The binder covers a patch of loops and a short helical stretch on the surface of its target, a PEGA domain-containing protein from Actinoplanes. It is a 92-residue minibinder that meets this patch with the face of a β-sheet. All structures and binding outcomes here are computed predictions, and none comes from an assay.

Target sequence: MTVIATLTVERPAGAWLDRARAFQIVVDGEVKGAVRCGREISLALPPGTHTVRAQLDWTGSPDLPVHLGPGATVRLRVEPRGARHAVGRNYLRLTRVA

Starting binder sequence: MEKEEIEVFAGENAVALDAEYEDGEKSVKIFLRFPKKTGKLYLDAMDQNGNLFDKKYDFGEEIKELAKDNLKLFIKKMKRFARKIAEKLLSQ

The predicted pose of the binder on its target:
């Protein structure tokens, strides 16, 4: 019996750069959804280790390994890193909150 | 315009500009991002009250080629554009 886990990705409203653009959330190489400024997305995933990344056009975040225990909830935060990073491949930051 | 702070970042794939303008109690933060491949300019701005403004501009092939061929001139035009936007927003 598999107890489904939950991955939640939040995007704080105060991180206003590119606020009209949605950031795609990629789990294990597959786009699972997108999150808009000031919103969050929750994904049901099987327990185990997943690789999570955020992306926008040509740029995004590094891969983040996330372990999900059975029935667990993990919360991540995605935001733009700032203007000095806006021209490179790592414009977005994806971190674990809880 | 009493204060103007501008930083420009240029890389292989894009040019970005981060600026803050102040005039009395009014201020605006401006962020411009220009991906060289698509040639579209993305504007994000925030005033002193936290009001947000965003817009996309499509300047066409000539400006896209300018960003590749004469980066110095492109940056000068980008700075002028940012100031023009700031003056408009500060006058509201």
């Amino acid at each position: 019996m598999t107890v489904i886990a939950t991955l939640t990705v939040e995007r704080p409203a105060g991180a206003w750069l590119d606020r009209a653009r949605a950031f795609q959330i990629v789990v294990d190489g597959e786009v699972k959804g997108a999150v808009r400024c000031g919103r969050e997305i929750s994904l049901a995933l099987p327990p185990g280790t997943h690789t999570v990344r955020a992306q926008l056009d040509w740029t995004g975040s590094p891969d983040l390994p996330v372990h999900l225990g059975p029935g667990a909830t993990v919360r991540l935060r995605v935001e733009p890193r700032g203007a000095r990073h806006a021209v490179g491949r790592n414009y977005l930051r994806l971190t674990r909150v809880a | 315009m009493e204060k103007e702070e501008i930083e420009v970042f240029a890389g292989e794939n894009a040019v970005a500009l981060d600026a803050e303008y102040e005039d009395g109690e009014k201020s605006v933060k401006i962020f411009l991002r220009f991906p060289k491949k698509t040639g579209k300019l993305y504007l994000d701005a925030m005033d002193q009250n936290g009001n947000l403004f965003d817009k996309k501009y499509d300047f066409g092939e000539e400006i896209k080629e300018l960003a590749k061929d004469n980066l110095k001139l492109f940056i000068k035009k980008m700075k002028r554009f940012a100031r023009k936007i700031a003056e408009k927003l500060l006058s509201q």

Each variant is made from, and compared with, the best design so far, called the template. Mutations are always in the binder.

## Variant 1: positions 7 and 45

Q: Tell me plainly whether E7F+A45V helps or harms binding.

A: It harms predicted binding, so the starting design remains the template. Binder E7 and A45 only graze target R84 and W16, respectively, and neither replacement keeps a steady contact. Binder Y42 gains contacts with target D57 and W58, but binder F9 loses target V87, and binder D18 and F31 lose target A83. This suggests a shift away from the helix, which cannot be pinned on either mutation.

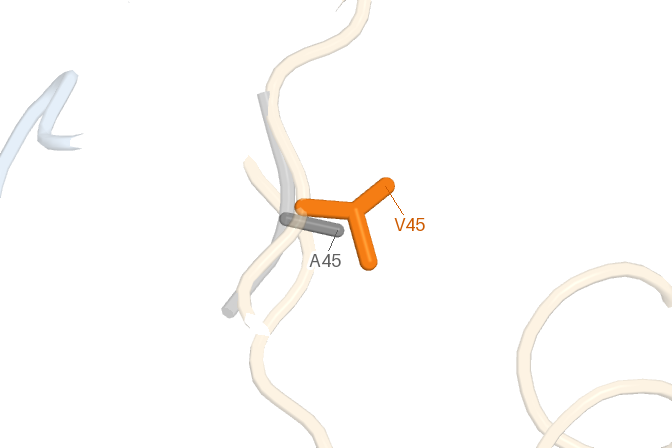
A45V, with the old binder laid onto the new pose, the old side chain grey and the new one orange; target residues, blue in close-ups, are too distant to be drawn. These views use one predicted model apiece and draw its polar contacts as dashes; the description keeps to bonds found in a majority of the models.

## Variant 2: position 13

Q: What verdict would you give N13Y for binding the target?

A: Favourable; predicted binding goes up, and N13Y enters the template. The asparagine, in a binder loop, only brushes target V87. Tyrosine lies against target G88 and R89, and the backbones of binder Y13 and A14 now hydrogen-bond to that of V87. The ring probably helps seat the loop for this pairing, outweighing the contacts binder D44 loses with target W16 and D18.

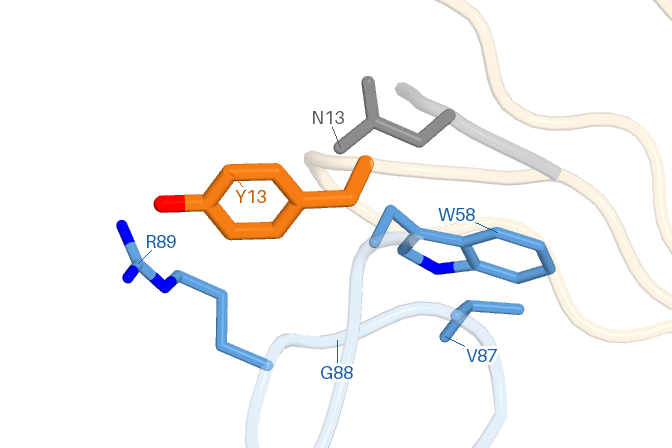
N13Y beside target W58, V87, G88 and R89.

## Variant 3: positions 13, 33 and 44

Q: Tell me whether Y13R+R33H+D44Y affects how the binder binds.

A: It seems to: predicted binding weakens sharply, and the template stays. Binder R13 keeps the backbone pairing but brings positive charge near target R89. On the third and fourth strands, binder R33 and D44 give up salt bridges to target D18 and R21, respectively. Their replacements form hydrogen bonds, which may not make up for the poorer charge match. Any of these mutations could be responsible.

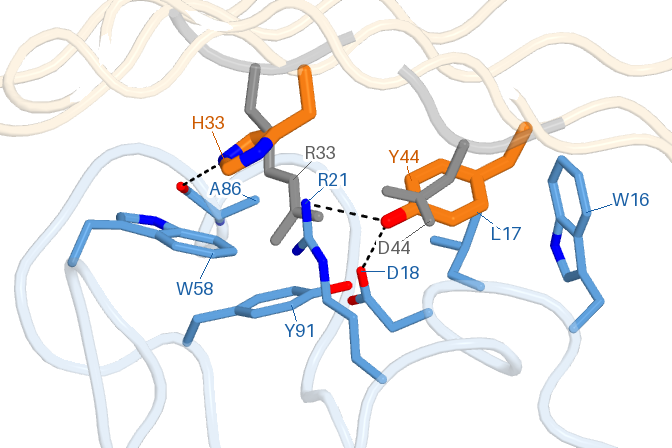
R33H+D44Y among target W16, L17, D18, R21, W58, A86 and Y91.

## Variant 4: position 25

Q: If E25D went into the binder, would the complex be more or less stable?

A: Less stable, by prediction, so the template keeps E25. The mutation shortens an acidic side chain in a binder loop that has no steady target contact before or after. Binder L52 loses touch with target A20, but the contacts offer no clear explanation.

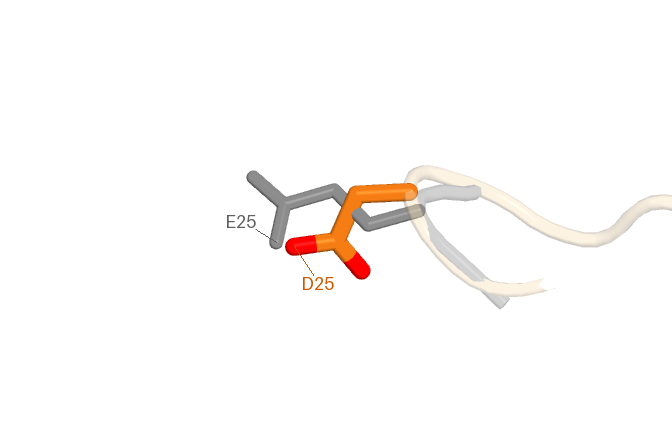
E25D, with no target residue near enough to draw.

## Variant 5: position 29

Q: Plainly, does K29R help or harm binding?

A: It harms modelled binding, and K29 stays. Lysine and arginine at this third-strand position both rest against target W16, and both carry a positive charge that can suit an aromatic ring. Binder L52 again loses target A20, but why the target should prefer lysine is unclear.

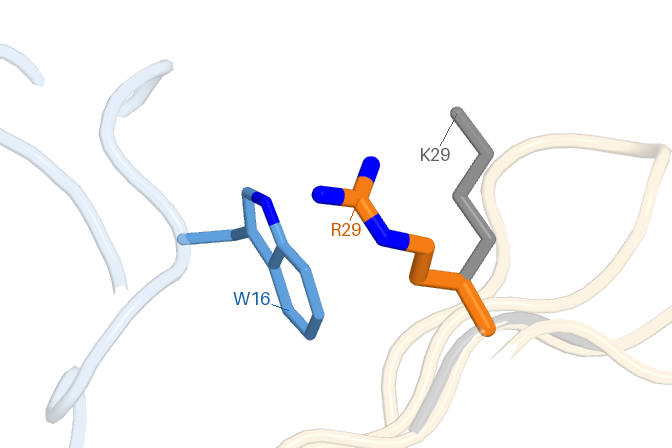
K29R beside target W16, with the old binder laid onto the new pose.

## Variant 6: position 9

Q: What is your verdict on F9Y?

A: Strongly unfavourable; predicted binding falls a long way, and the template is unchanged. Either ring on the binder's first strand meets target A83 and R84. Elsewhere, binder D18 and F31 lose target A83, and F31 also loses A86, while binder Y42, D44 and M46 gain contacts with the target's loops. The drop may reflect this template settling differently, more than any trouble with the hydroxyl itself.

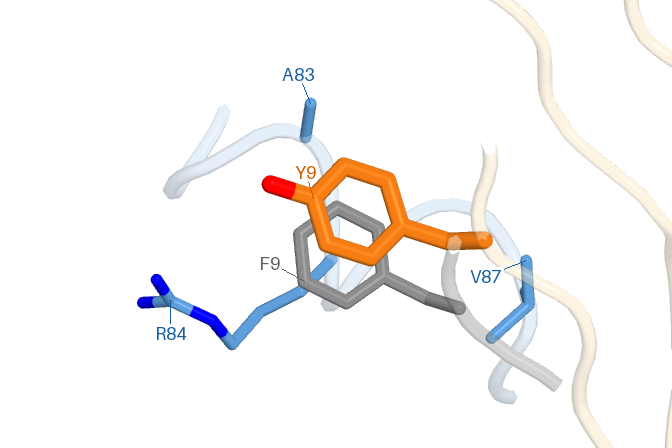
F9Y beside target A83, R84 and V87.

## Variant 7: positions 18 and 42

Q: Does D18F+Y42W affect how the binder binds?

A: It seems to: predicted binding improves, and both mutations join the template. On the second strand, binder D18 touches only target A83, whereas phenylalanine also reaches W16 and L17. On the fourth, tryptophan keeps the tyrosine's contacts with target R21, D57 and W58 and adds L56. The backbone of binder L43 also gains a hydrogen bond to R21. Wider coverage of nonpolar surface is a plausible reason, though neither mutation is tested alone.

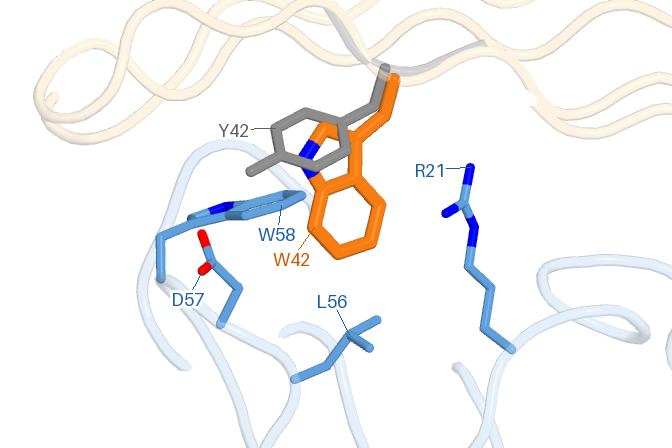
Y42W against target R21, L56, D57 and W58.

## Variant 8: positions 13, 54 and 55

Q: With Y13H+D54S+K55E, would the complex be more or less stable?

A: About equally stable in the prediction, so the template stands. Binder H13 preserves the loop's contacts with target V87, G88 and R89 and adds a hydrogen bond to R89, suggesting that another ring can serve here. On the fifth strand, binder S54 largely lets go of target A20, while E55 hydrogen-bonds to target R21 through its backbone. Gains and losses may cancel.

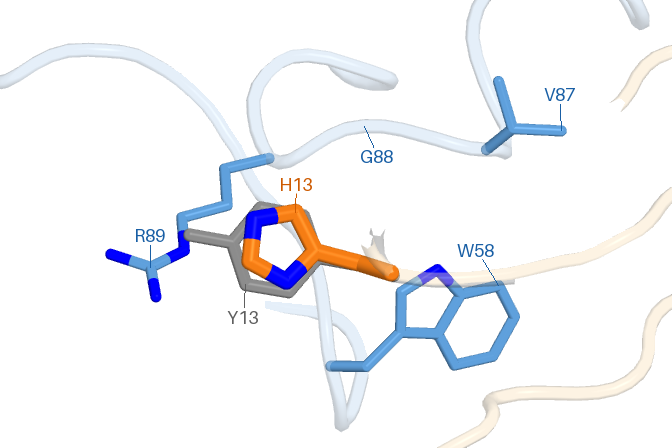
Y13H beside target W58, V87, G88 and R89.

## Variant 9: position 16

Q: Tell me plainly whether A16W helps or harms binding.

A: It harms predicted binding badly, and the alanine stays. This second-strand residue sits just within reach of target A83 and V87. Tryptophan presses against both and against R84, but binder F9 loses target A83 and binder R33 loses target A86. The bulky ring probably props the sheet away from the helix.

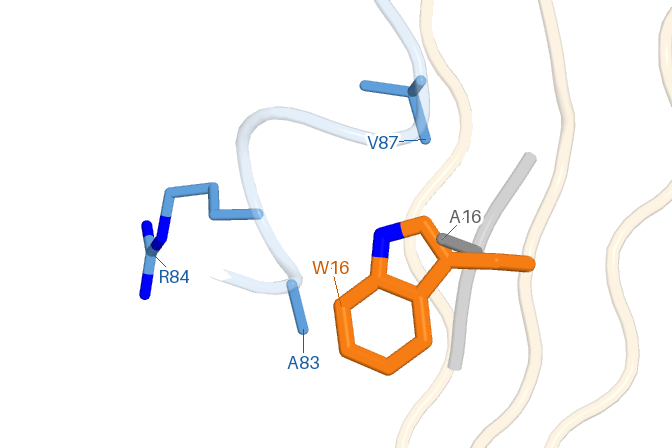
The binder's A16W against target A83, R84 and V87.

## Variant 10: position 11

Q: What verdict would you give G11E?

A: Very unfavourable; computed binding drops steeply, and G11 is retained. Glutamate turns a glancing contact with target V87 into a firm one, but binder Y13, in the same loop, loses its backbone hydrogen bond to V87 and its contact with target G88. Glycine may permit a loop shape that glutamate cannot, and a charged group is a poor partner for valine.

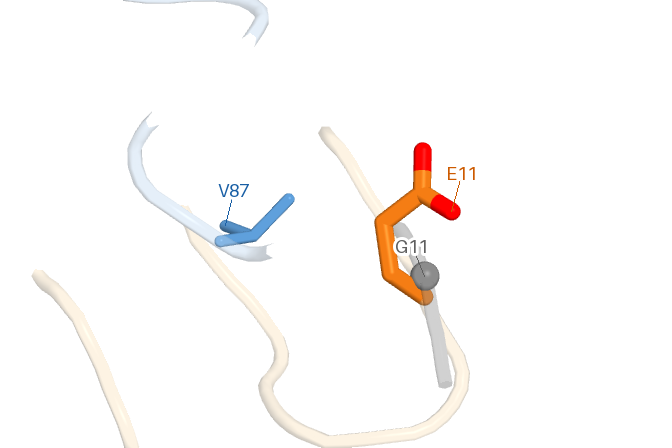
G11E beside target V87.

## Variant 11: position 52

Q: Tell me whether L52Y affects how the binder binds.

A: It appears to: predicted binding improves, and L52Y is carried forward. In the template, this fifth-strand leucine contacts only target R19. Tyrosine spans target W16, R19 and A20 and hydrogen-bonds to the backbone of R19. Its broad ring likely fits this loop better, even though binder D54 loses contact with A20.

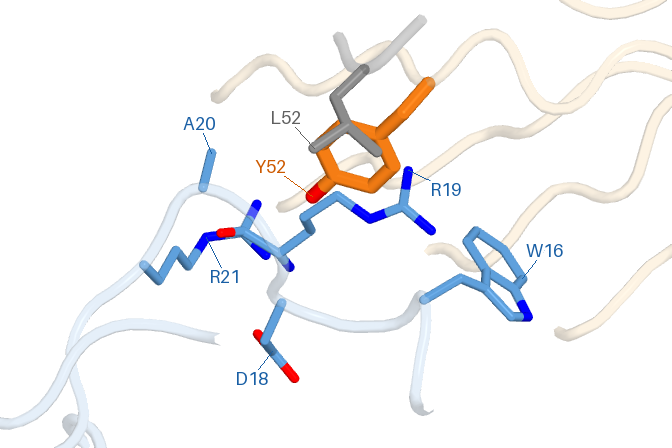
L52Y beside target W16, D18, R19, A20 and R21.

## Variant 12: position 35

Q: If P35F went in, would the complex be more or less stable?

A: It is predicted to be less stable, so P35 remains. Proline and phenylalanine both meet target W58 from the third strand. With the larger ring, however, binder R33 loses W58, and binder Y13 and A14 lose their backbone pairing with target V87. The extra bulk may push the neighbouring loop out of place.

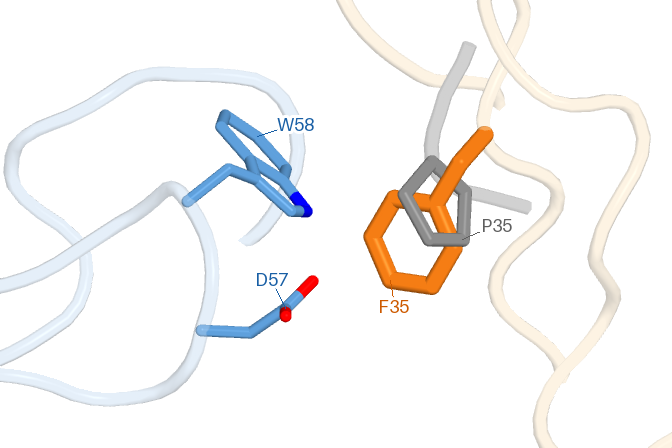
P35F beside target D57 and W58.

## Variant 13: position 9

Q: On the present template, does F9Y help or harm binding?

A: Neither, really, according to the prediction, and F9 stays. Both rings contact target A83, R84 and V87, and nothing else changes. The same mutation fares far worse in variant 6, before the template acquires F18, W42 and Y52. Those residues may steady the pose, so the effect seems to depend on the rest of the binder.

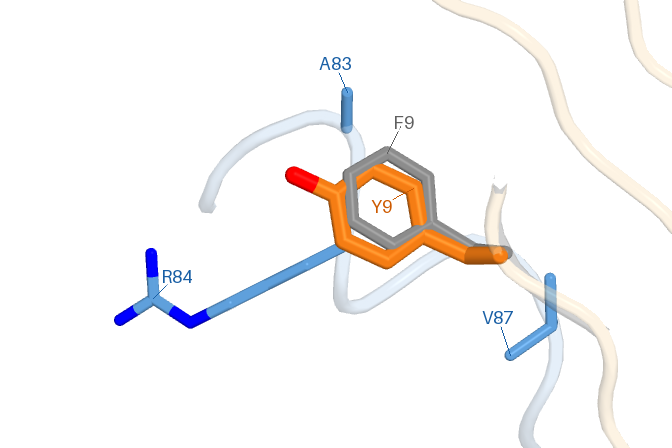
F9Y next to target A83, R84 and V87.

## Variant 14: position 10

Q: What is your verdict on A10I?

A: Neutral; predicted binding is flat, and the template keeps A10. Alanine and isoleucine on the first strand both merely skim target V87, so the added nonpolar bulk seems to find little to cover. Binder D44 gains target L17, while binder F9 and F18 lose target A83.

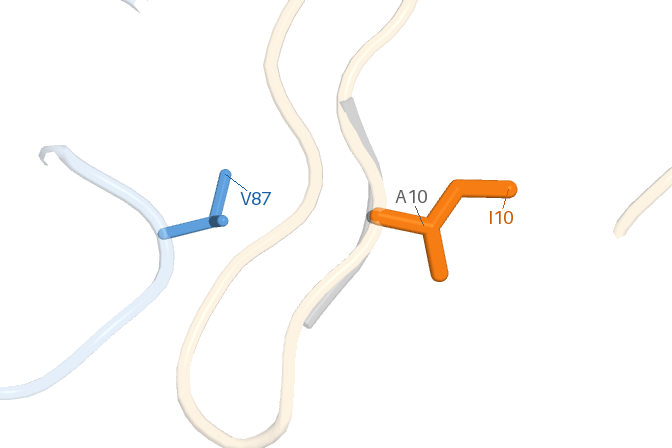
A10I near target V87.

## Variant 15: position 14

Q: Does A14K affect how the binder binds?

A: It seems to: modelled binding weakens greatly, and A14 is kept. This second-strand alanine nestles against target W58 and V87. Lysine still touches both and hydrogen-bonds to the backbone of target G88, but binder residues 13 and 14 lose their backbone pairing with V87. A long, charged side chain apparently does not fit this snug, nonpolar spot.

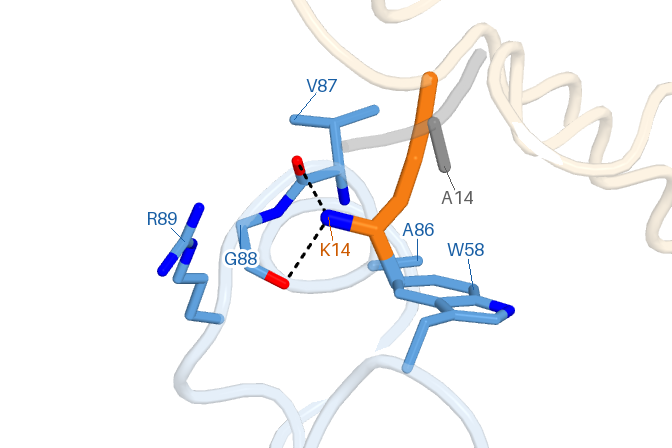
A14K among target W58, A86, V87, G88 and R89.

## Variant 16: positions 15, 31 and 52

Q: Would V15Y+F31M+Y52F make the complex more or less stable?

A: Stability is predicted to be about the same, so the template holds. Binder position 15, on the second strand, hardly reaches target V87 with either residue. On the third strand, binder M31 keeps target L17 and A83 and trades A86 for W16. Binder F52 loses the hydrogen bond to target R19 but still covers W16, R19 and A20. This hints that the ring matters more than its hydroxyl, though the other mutations could mask a loss.

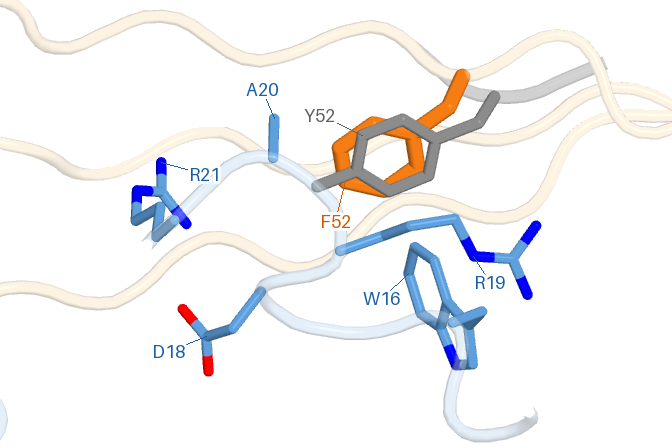
Y52F beside target W16, D18, R19, A20 and R21.

## Variant 17: position 45

Q: Tell me plainly whether A45V alone helps or harms binding.

A: Neither; predicted binding is about level, and A45 stays. Either residue on the fourth strand only grazes target W16, and a new salt bridge from binder D54 to target R21 brings no evident benefit. This casts suspicion on E7F in variant 1, although the template differs there.

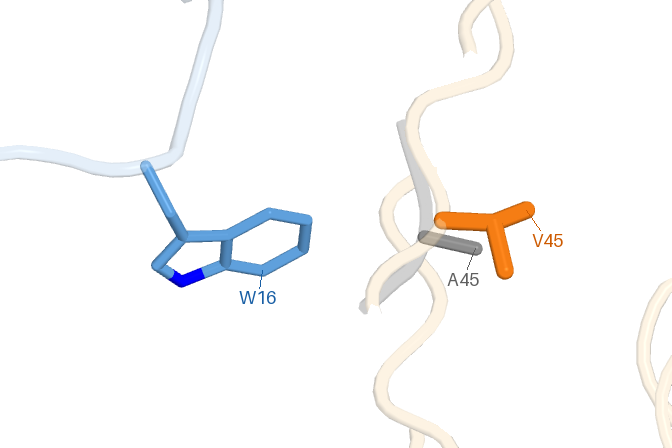
A45V near target W16.

## Variant 18: positions 18, 31 and 44

Q: What verdict would you give F18E+F31V+D44N?

A: Favourable; predicted binding rises, and all three mutations enter the template. Binder E18 keeps target A83 but gives up W16, which binder V31 now reaches while retaining L17 and A83 and losing A86. Binder N44 loses the salt bridge to target R21, keeps the hydrogen bond to the backbone of target D18, and adds contact with L17. It also removes a negative charge beside that aspartate. Less repulsion and a closer fit could explain the gain, but no single mutation can be credited.

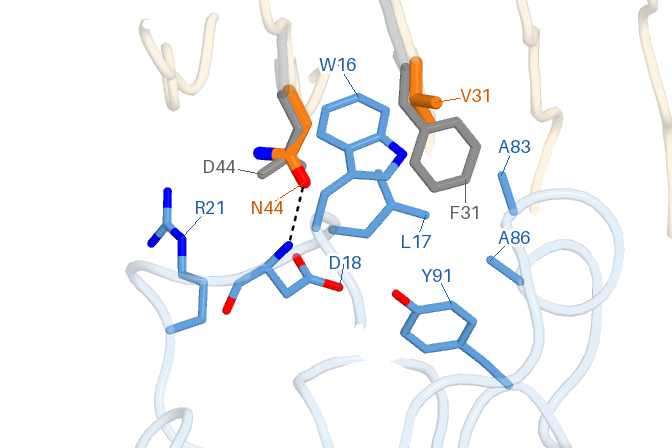
F31V+D44N among target W16, L17, D18, R21, A83, A86 and Y91.

## The resulting design

Variant 18 is the best design overall. It carries N13Y+D18E+F31V+Y42W+D44N+L52Y relative to the start and is predicted to bind far better, with a confidently modelled interface.

Final binder sequence: MEKEEIEVFAGEYAVALEAEYEDGEKSVKIVLRFPKKTGKLWLNAMDQNGNYFDKKYDFGEEIKELAKDNLKLFIKKMKRFARKIAEKLLSQ

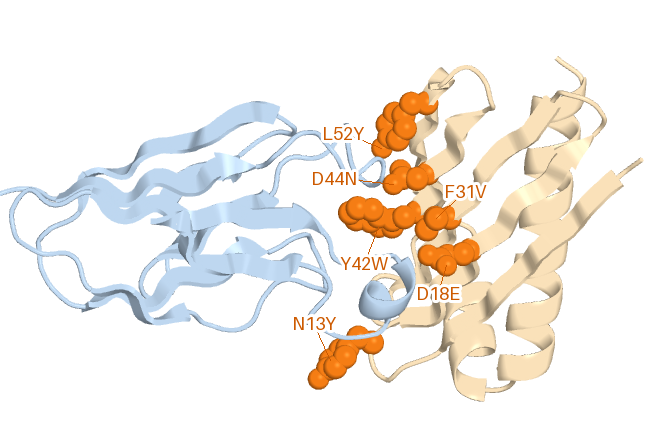
The whole final complex, with the target pale blue, the binder pale orange and side chains that differ from the start as orange spheres.

## What this target wants

The predictions favour a binder loop that pairs its backbone with target V87. That goes with a ring at binder position 13 lying against target G88 and R89, glycine at 11 and alanine at 14. Binder F9 meets the helix at target R84.

Around the target's loops, they favour broad aromatic side chains: tyrosine at binder 52 over target W16 and R19, and probably tryptophan at 42 against target R21, L56, D57 and W58. Binder K29, M46 and a nonpolar residue at 31 surround target W16, while compact P35 meets target W58. The best design also has arginine at 33, forming a salt bridge with target D18, and neutral asparagine at 44, bonding to that residue's backbone. The evidence for positions 31, 33, 42 and 44 comes only from combined mutations.

The predictions disfavour bulk at binder positions 16 and 35, long charged side chains at 11 and 14, and even the conservative swaps E25D and K29R. Enlarging the peripheral residues at 10 or 45 gains nothing. Added contacts tend not to pay when they cost the backbone pairing with target V87.